User: The target is tRNA 2-thiouridine synthesizing protein B from Glaciecola.

Target sequence: MLIVFLGSEYQSIPSILPKVEIDKPHAVIIAQHGVYQLNNILQELDDRHDIVIHALKRDLQAAGLLANFAEHDRVNIIDFEEFVRLSTQHSPCITLQ

Starting antibody Fv, each chain numbered sequentially: VH: QVQLKQSDAELVKPGASVKISCKASGYTYTNYYIHWVKQKPEQGLDWIGYINLKKGTTKYNEKFKDKVTLTADKSSSTASMHLNSLTSEDSAVYFCKRDRNKREYWGQGTTLTVSS VL: DILMTQSHKFMSTSVGDRVSITCKASQDIEEWLAWYQQKPGRSPKVLIYSTTLRATGVPDRFTGSGSGTDFTLTISNVQSEDLTDYFCQQQYEYPHTFGVGTKLELK

This is the structural model for those sequences.
């Protein structure tokens, strides 16, 4: 499953995940205003090793947050090309605004 | 600095049991999953299972569930793999590893030799 | 269980060349494919995870591509230290199965 998180307001990602198979990997892309929630999302997903977390570089830069996450072990900083590739390769794909 | 240190090589007789340990250190942690992998010469790699060091929950490859028992000691951050009823087919190098992510760490491997 | 097939057990190359190692899954695994390098007597080392993401400290001459069932590890400008074993592993469903490996050798 892919979750694309765009919203400026906090929303619980695990509340969506109970509707998918346990023990399958999931991806989360943090973009747009979602970058302001990245710390909250990381804390919420602290023990979820099955979830790969990406954040869009241009949105981190625009928010002045790139340095905060550049060396973070759990955050994969991706460009727009990688974002597009990921968005086409998962089933299902859910966008949260 | 994250390290996984495994117990020393073992030479054992058929029919015996053995415990291979994996001690995690340098964690600041959030990732408590330890996976185990078997490697026989010329036969590649087999995933055995995992254990969560915090919760003690396990998952096993069905191929190994009657051979292997995984345990965890929370106080020492140590995962252990118990192999029973050893045969020559159990002779291999056994690795522990931290769960997959962009900084994956492996133990140095423990060589098990089952010989009469 | 998902079968991972590396069609070439051995591949010959020269330092400075570009080489591509392939891996095929018996079913769609989306992008949940990792590549490992293993030198003799050493533990495996992750090079690529999630098909395309380089692990920390992995040189950019290593690139991953593919999706679904067909995956490729490409090594550009091969170095002498790259002449060793490479394994793919699917991480889509348990048990997480490996390919049998490809040994990259000097031509």
């Amino acid at each position: 499953m892919l979750i694309v998180f765009l919203g400026s307001e906090y929303q619980s990602i695990p509340s969506i995940l109970p509707k998918v198979e346990i023990d399958k990997p999931h991806a989360v892309i943090i973009a747009q205003h979602g970058v302001y929630q990245l710390n909250n999302i990381l804390q919420e997903l602290d023990d979820r090793h099955d979830i790969v977390i990406h954040a869009l570089k241009r949105d981190l830069q625009a928010a002045g947050l790139l340095a905060n996450f550049a060396e973070h072990d759990r955050v994969n900083i991706i460009d727009f090309e990688e974002f597009v590739r990921l968005s086409t390769q998962h089933s299902p794909c859910i966008t949260l605004q | 600095q994250v390290q996984l240190k495994q117990s020393d090589a073992e030479l054992v007789k058929p029919g015996a049991s053995v415990k291979i340990s994996c001690k995690a250190s340098g964690y600041t942690y959030t990732n408590y999953y330890i996976h185990w992998v078997k490697q026989k010469p010329e036969q590649g790699l087999d995933w055995i299972g995992y254990i969560n060091l915090k919760k003690g929950t396990t998952k096993y490859n069905e191929k190994f569930k009657d051979k292997v028992t995984l345990t965890a000691d929370k106080s020492s951050s140590t995962a252990s793999m118990h192999l029973n009823s050893l045969t020559s087919e159990d002779s291999a190098v056994y690795f522990c590893k931290r769960d997959r992510n962009k900084r994956e760490y492996w133990g140095q491997g423990t060589t098990l030799t089952v010989s009469s | 269980d998902i079968l991972m097939t590396q069609s070439h057990k051995f591949m010959s190359t020269s330092v400075g060349d570009r080489v591509s190692i392939t891996c095929k899954a018996s079913q769609d695994i989306e992008e949940w494919l990792a590549w490992y390098q293993q030198k003799p007597g050493r533990s495996p080392k992750v090079l690529i995870y999630s098909t395309t993401l380089r692990a920390t400290g992995v040189p950019d001459r290593f690139t991953g591509s593919g999706s679904g069932t067909d995956f490729t590890l490409t090594i550009s400008n091969v170095q002498s230290e790259d002449l060793t074993d490479y394994f793919c592993q699917q991480q889509y469903e348990y048990p997480h199965t490996f390919g049998v490996g490809t040994k990259l050798e000097l031509k």

Expert: All structures and binding outcomes here are computed, with the outcomes judged from modelled interfaces rather than measured.

User: What does arginine in place of light Leu53 do?

Expert: Predicted binding is unchanged. Like leucine, this CDR-L2 arginine touches target Asn76, and it adds a hydrogen bond to His54 and a salt bridge to Glu82. Its closeness to the target's positive Arg85, and the loss of light Thr52's bond to Glu82, may cancel those gains. The starting design remains the template.

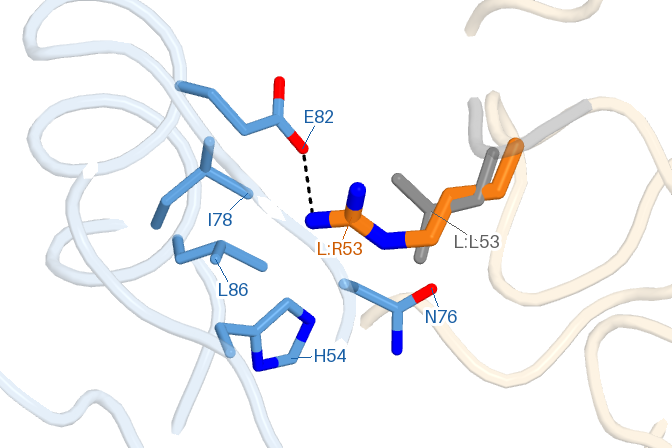
Arginine (orange) in place of light Leu53 (gray), with target residues (blue) including His54, Asn76 and Glu82. Throughout, dashed lines are the polar contacts of just the one model drawn; the text goes by what most predictions agree on, which may be fewer bonds.

User: And aspartate in place of light Glu93?

Expert: The variant ranks level with the template and is set aside. Either acid in CDR-L3 forms a salt bridge with target Lys24.

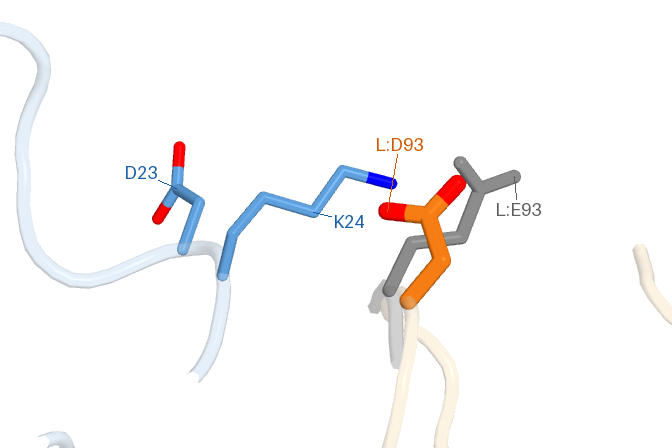
Aspartate in place of light Glu93, with target Asp23 and Lys24.

User: Alanine in place of light Thr52?

Expert: It is predicted to be tolerated, without benefit, so threonine stays. The CDR-L2 threonine hydrogen-bonds to the target's helical Glu82 and Arg85, which alanine only grazes. Those bonds may be dispensable, or offset by new ones elsewhere to target Glu21 and Gln89.

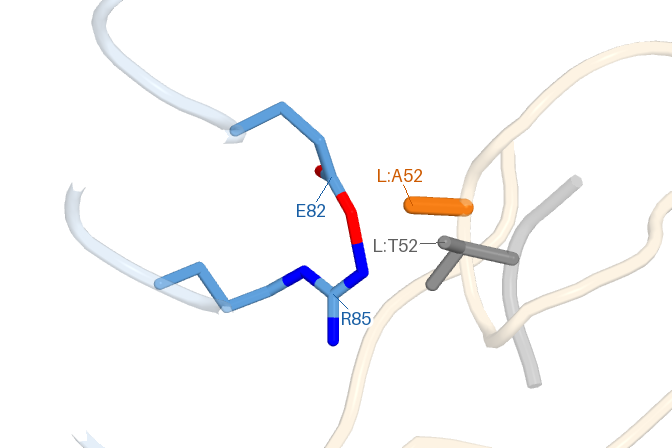
Alanine in place of light Thr52, with target Glu82 and Arg85.

User: Valine in place of heavy Leu53?

Expert: This is predicted to improve binding and becomes the template. Neither residue makes lasting contact with the target, so the effect is probably indirect, perhaps a resettling of CDR-H2. Neighboring heavy Lys54 gains salt bridges to target Asp46 and Asp47, and heavy Tyr32 bonds to Asp73. Some contacts go, including light Glu93's bridge to target Lys24.

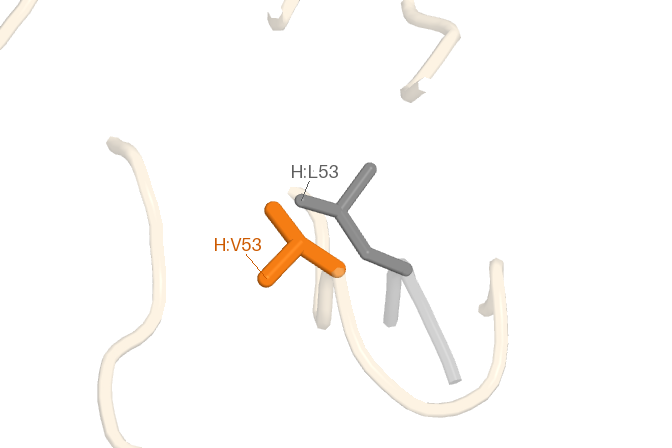
Valine in place of heavy Leu53, with no target residue near enough to show.

User: What about threonine in place of light Trp32?

Expert: The variant is a far poorer predicted binder, so tryptophan stays. Its broad ring in CDR-L1 lies against target Pro25, His26, Ala27, Val52 and His90, whereas threonine reaches only Pro25. Uncovering this partly nonpolar patch probably explains the drop, though heavy Lys54 also loses its bridge to target Asp47.

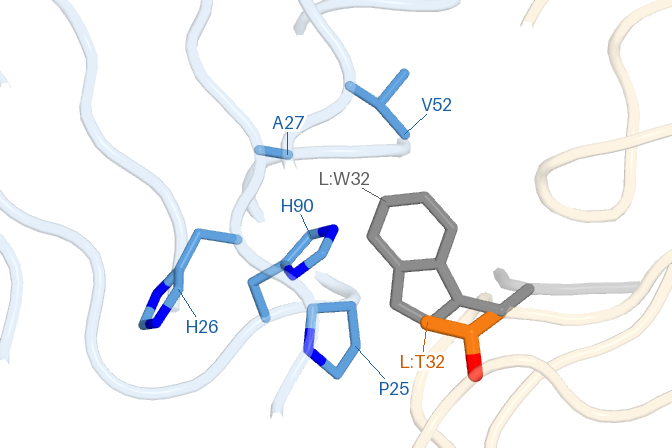
Threonine in place of light Trp32, with target Pro25, His26, Ala27, Val52 and His90.

User: Lysine in place of heavy Arg103?

Expert: The ranking holds steady and the template stands. Both CDR-H3 residues bond to the backbone of target Glu71, while the salt bridge moves from Asp73 to Glu71. Either positive side chain seems to suit this acidic loop.

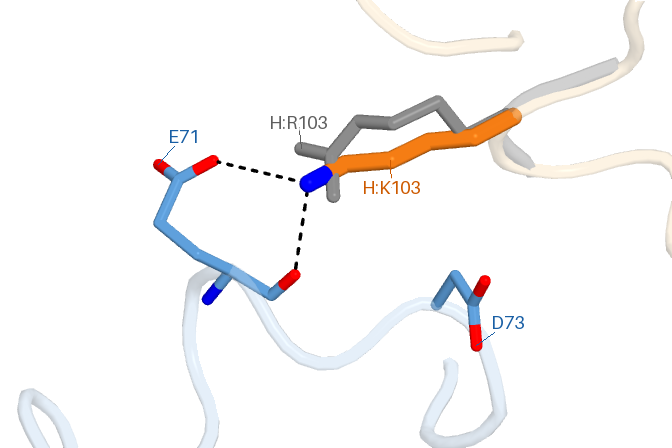
Lysine in place of heavy Arg103, with target Glu71 and Asp73.

User: Aspartate in place of light Glu31?

Expert: By the model, this variant is more likely to bind, and it becomes the template. The CDR-L1 glutamate touches target Leu86 and hydrogen-bonds to His90. Aspartate keeps that bond, lies against Arg85 and Gln89, and forms a salt bridge with Arg85, suggesting that the shorter acid places its charge better. Light Glu93 also regains its bridge to target Lys24.

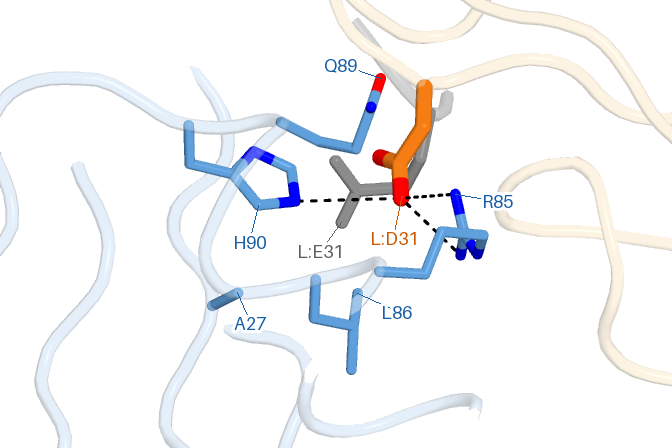
Aspartate in place of light Glu31, with target Arg85, Leu86, Gln89 and His90.

User: Serine in place of light Ala55?

Expert: Predicted binding stays much the same, and alanine is kept. Neither small residue engages the target from this CDR-L2 position.

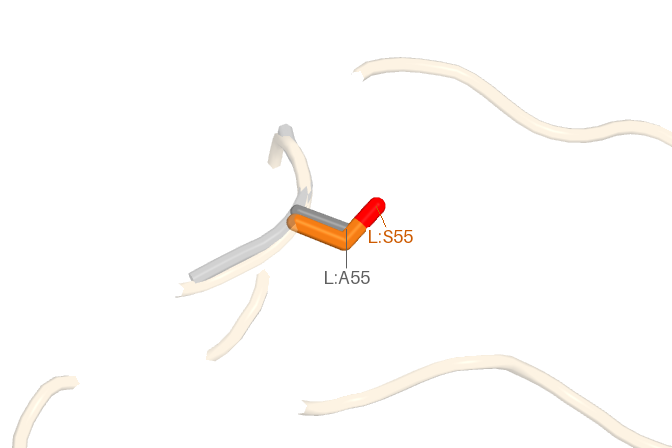
Serine in place of light Ala55, with no target residue within range.

User: What if lysine in place of heavy Thr57, leucine in place of heavy Arg100 and valine in place of light Thr52 come together?

Expert: The combination ranks higher, and all three enter the template. Heavy position 57, in CDR-H2, stays clear of the target. In CDR-H3, arginine hydrogen-bonds to target His49 but sits near the positive Arg74. Leucine gives up that bond and rests against His49, Asp73 and Arg74, plausibly relieving repulsion. Light Val52 still touches target Arg85, without threonine's hydrogen bonds, and heavy Tyr33 gains a bond to the backbone of target Asp47. No single substitution can be credited.

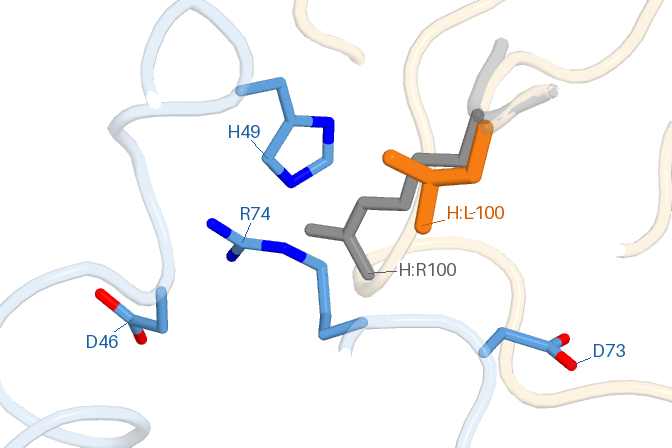
Leucine in place of heavy Arg100, with target His49, Asp73 and Arg74.

User: Tryptophan in place of heavy Tyr33?

Expert: It makes no clear predicted difference, so tyrosine remains. Both CDR-H1 rings lie against target His49, and tryptophan loses the backbone bond to Asp47 at no evident cost.

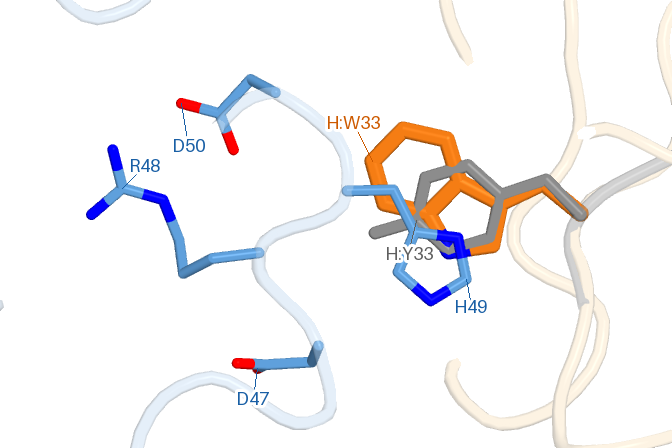
Tryptophan in place of heavy Tyr33, with target Asp47 and His49.

User: Aspartate in place of light Glu30?

Expert: This is an equally good predicted binder and is not adopted. The CDR-L1 glutamate hydrogen-bonds to target His90, while aspartate merely brushes Gln89 and His90, so that bond appears optional.

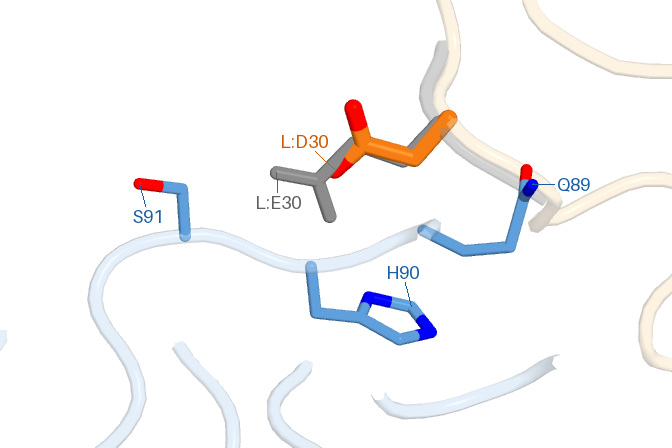
Aspartate in place of light Glu30, with target Gln89 and His90.

User: Glutamine in place of heavy Leu100?

Expert: The substitution is predicted to be tolerated, though leucine stays. Of leucine's target partners, His49, Asp73 and Arg74, glutamine keeps only Arg74. Being uncharged may matter more here than being hydrophobic.

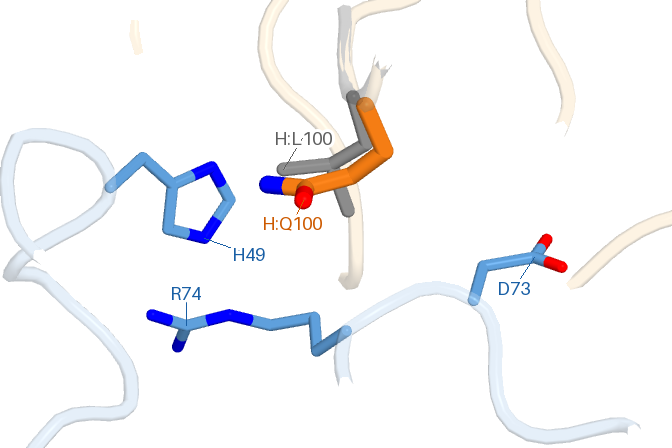
Glutamine in place of heavy Leu100, with target His49, Asp73 and Arg74.

User: Asparagine in place of heavy Asp99?

Expert: It ranks alongside the template, which is retained. The amide preserves this CDR-H3 hydrogen bond to target His49, so the charge seems unnecessary.

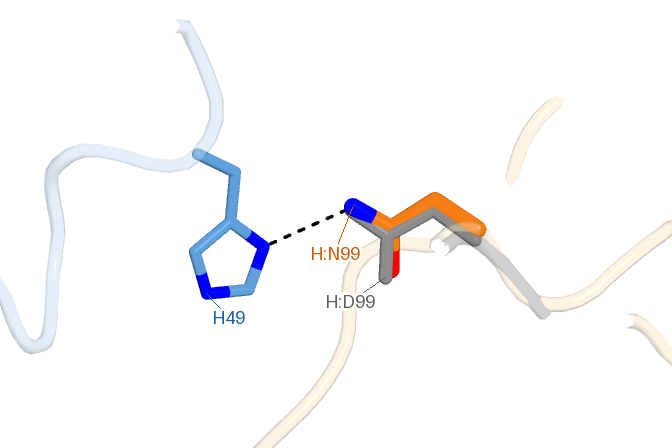
Asparagine in place of heavy Asp99, with target His49.

User: Tyrosine in place of heavy Lys59?

Expert: The variant is about as likely to bind, by the model, and lysine is kept. Tyrosine still touches target Asp23 from CDR-H2 but cannot form lysine's salt bridge, which apparently adds little.

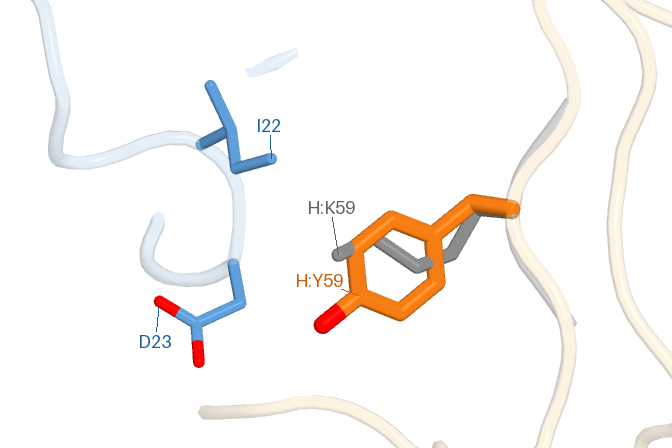
Tyrosine in place of heavy Lys59, with target Ile22 and Asp23.

User: Phenylalanine in place of light Tyr94?

Expert: The prediction is neutral, leaving the template as it is. Either CDR-L3 ring rests against target Asp23, so the hydroxyl looks expendable.

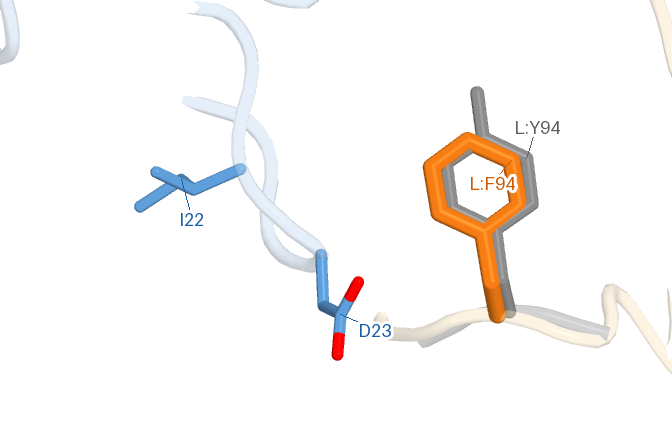
Phenylalanine in place of light Tyr94, with target Ile22 and Asp23.

User: How about serine in place of heavy Tyr29, glutamine in place of heavy Leu100 and tryptophan in place of light Asp31?

Expert: Together they are predicted to impair binding severely, and none is kept. The antibody sits differently on the target. Light Trp31 touches target Met1 and His90 but lacks aspartate's bridge to Arg85 and bond to His90. Heavy Ser29, in CDR-H1, skims target Asp73, where tyrosine has no lasting contact. Heavy Gln100 bonds to that aspartate's backbone but leaves His49 and Arg74, and heavy Tyr32 lets go of Asp73. Since glutamine alone is tolerated, the other substitutions or the combination are the likelier cause.

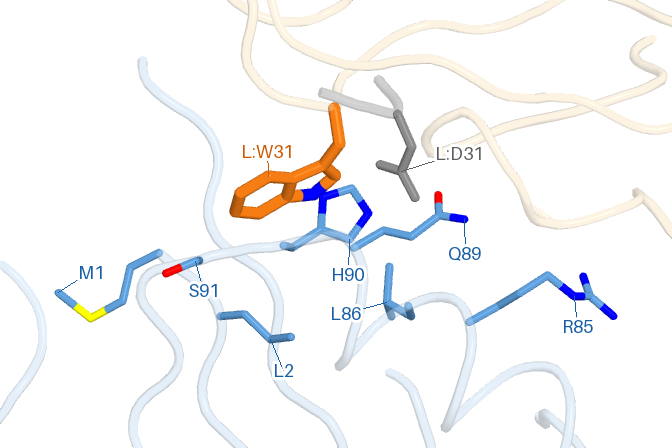
Tryptophan in place of light Asp31, with target Met1, Arg85, Gln89 and His90.

User: Which design is best overall?

Expert: The template carrying heavy Val53, Lys57 and Leu100 with light Asp31 and Val52. It is a far better predicted binder than the starting design, with a confidently modelled interface.

Its sequence: VH: QVQLKQSDAELVKPGASVKISCKASGYTYTNYYIHWVKQKPEQGLDWIGYINVKKGKTKYNEKFKDKVTLTADKSSSTASMHLNSLTSEDSAVYFCKRDLNKREYWGQGTTLTVSS VL: DILMTQSHKFMSTSVGDRVSITCKASQDIEDWLAWYQQKPGRSPKVLIYSTVLRATGVPDRFTGSGSGTDFTLTISNVQSEDLTDYFCQQQYEYPHTFGVGTKLELK

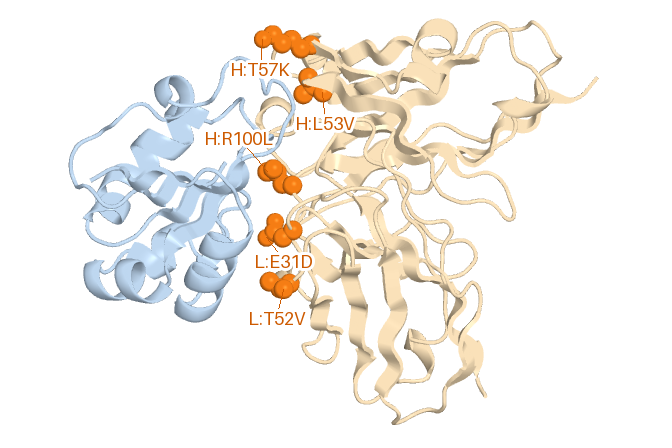
The final complex, with the target pale blue, the binder pale orange and side chains that differ from the start as orange spheres.

User: What does this target want from a binder?

Expert: The predictions favor a large aromatic at light 32, covering the target patch around Pro25, Ala27 and Val52, and a short acid at light 31, facing target Arg85 and His90. Positive side chains at heavy 54, 55 and 103 meet the target's acidic loops at Asp46, Asp47, Glu71 and Asp73, with heavy Lys102 bonding to the backbone nearby. Valine is favored over leucine at heavy 53, apparently indirectly. Around target His49, the models accept either tested ring at heavy 33, an acid or amide at heavy 99 and an uncharged residue at heavy 100.

The predictions argue against shrinking light Trp32 and, less certainly, against bulk at light 31 combined with a small residue at heavy 29. Positive charge beside target Arg74 or Arg85 shows no predicted advantage, and extra polar contacts alone do not ensure a higher rank.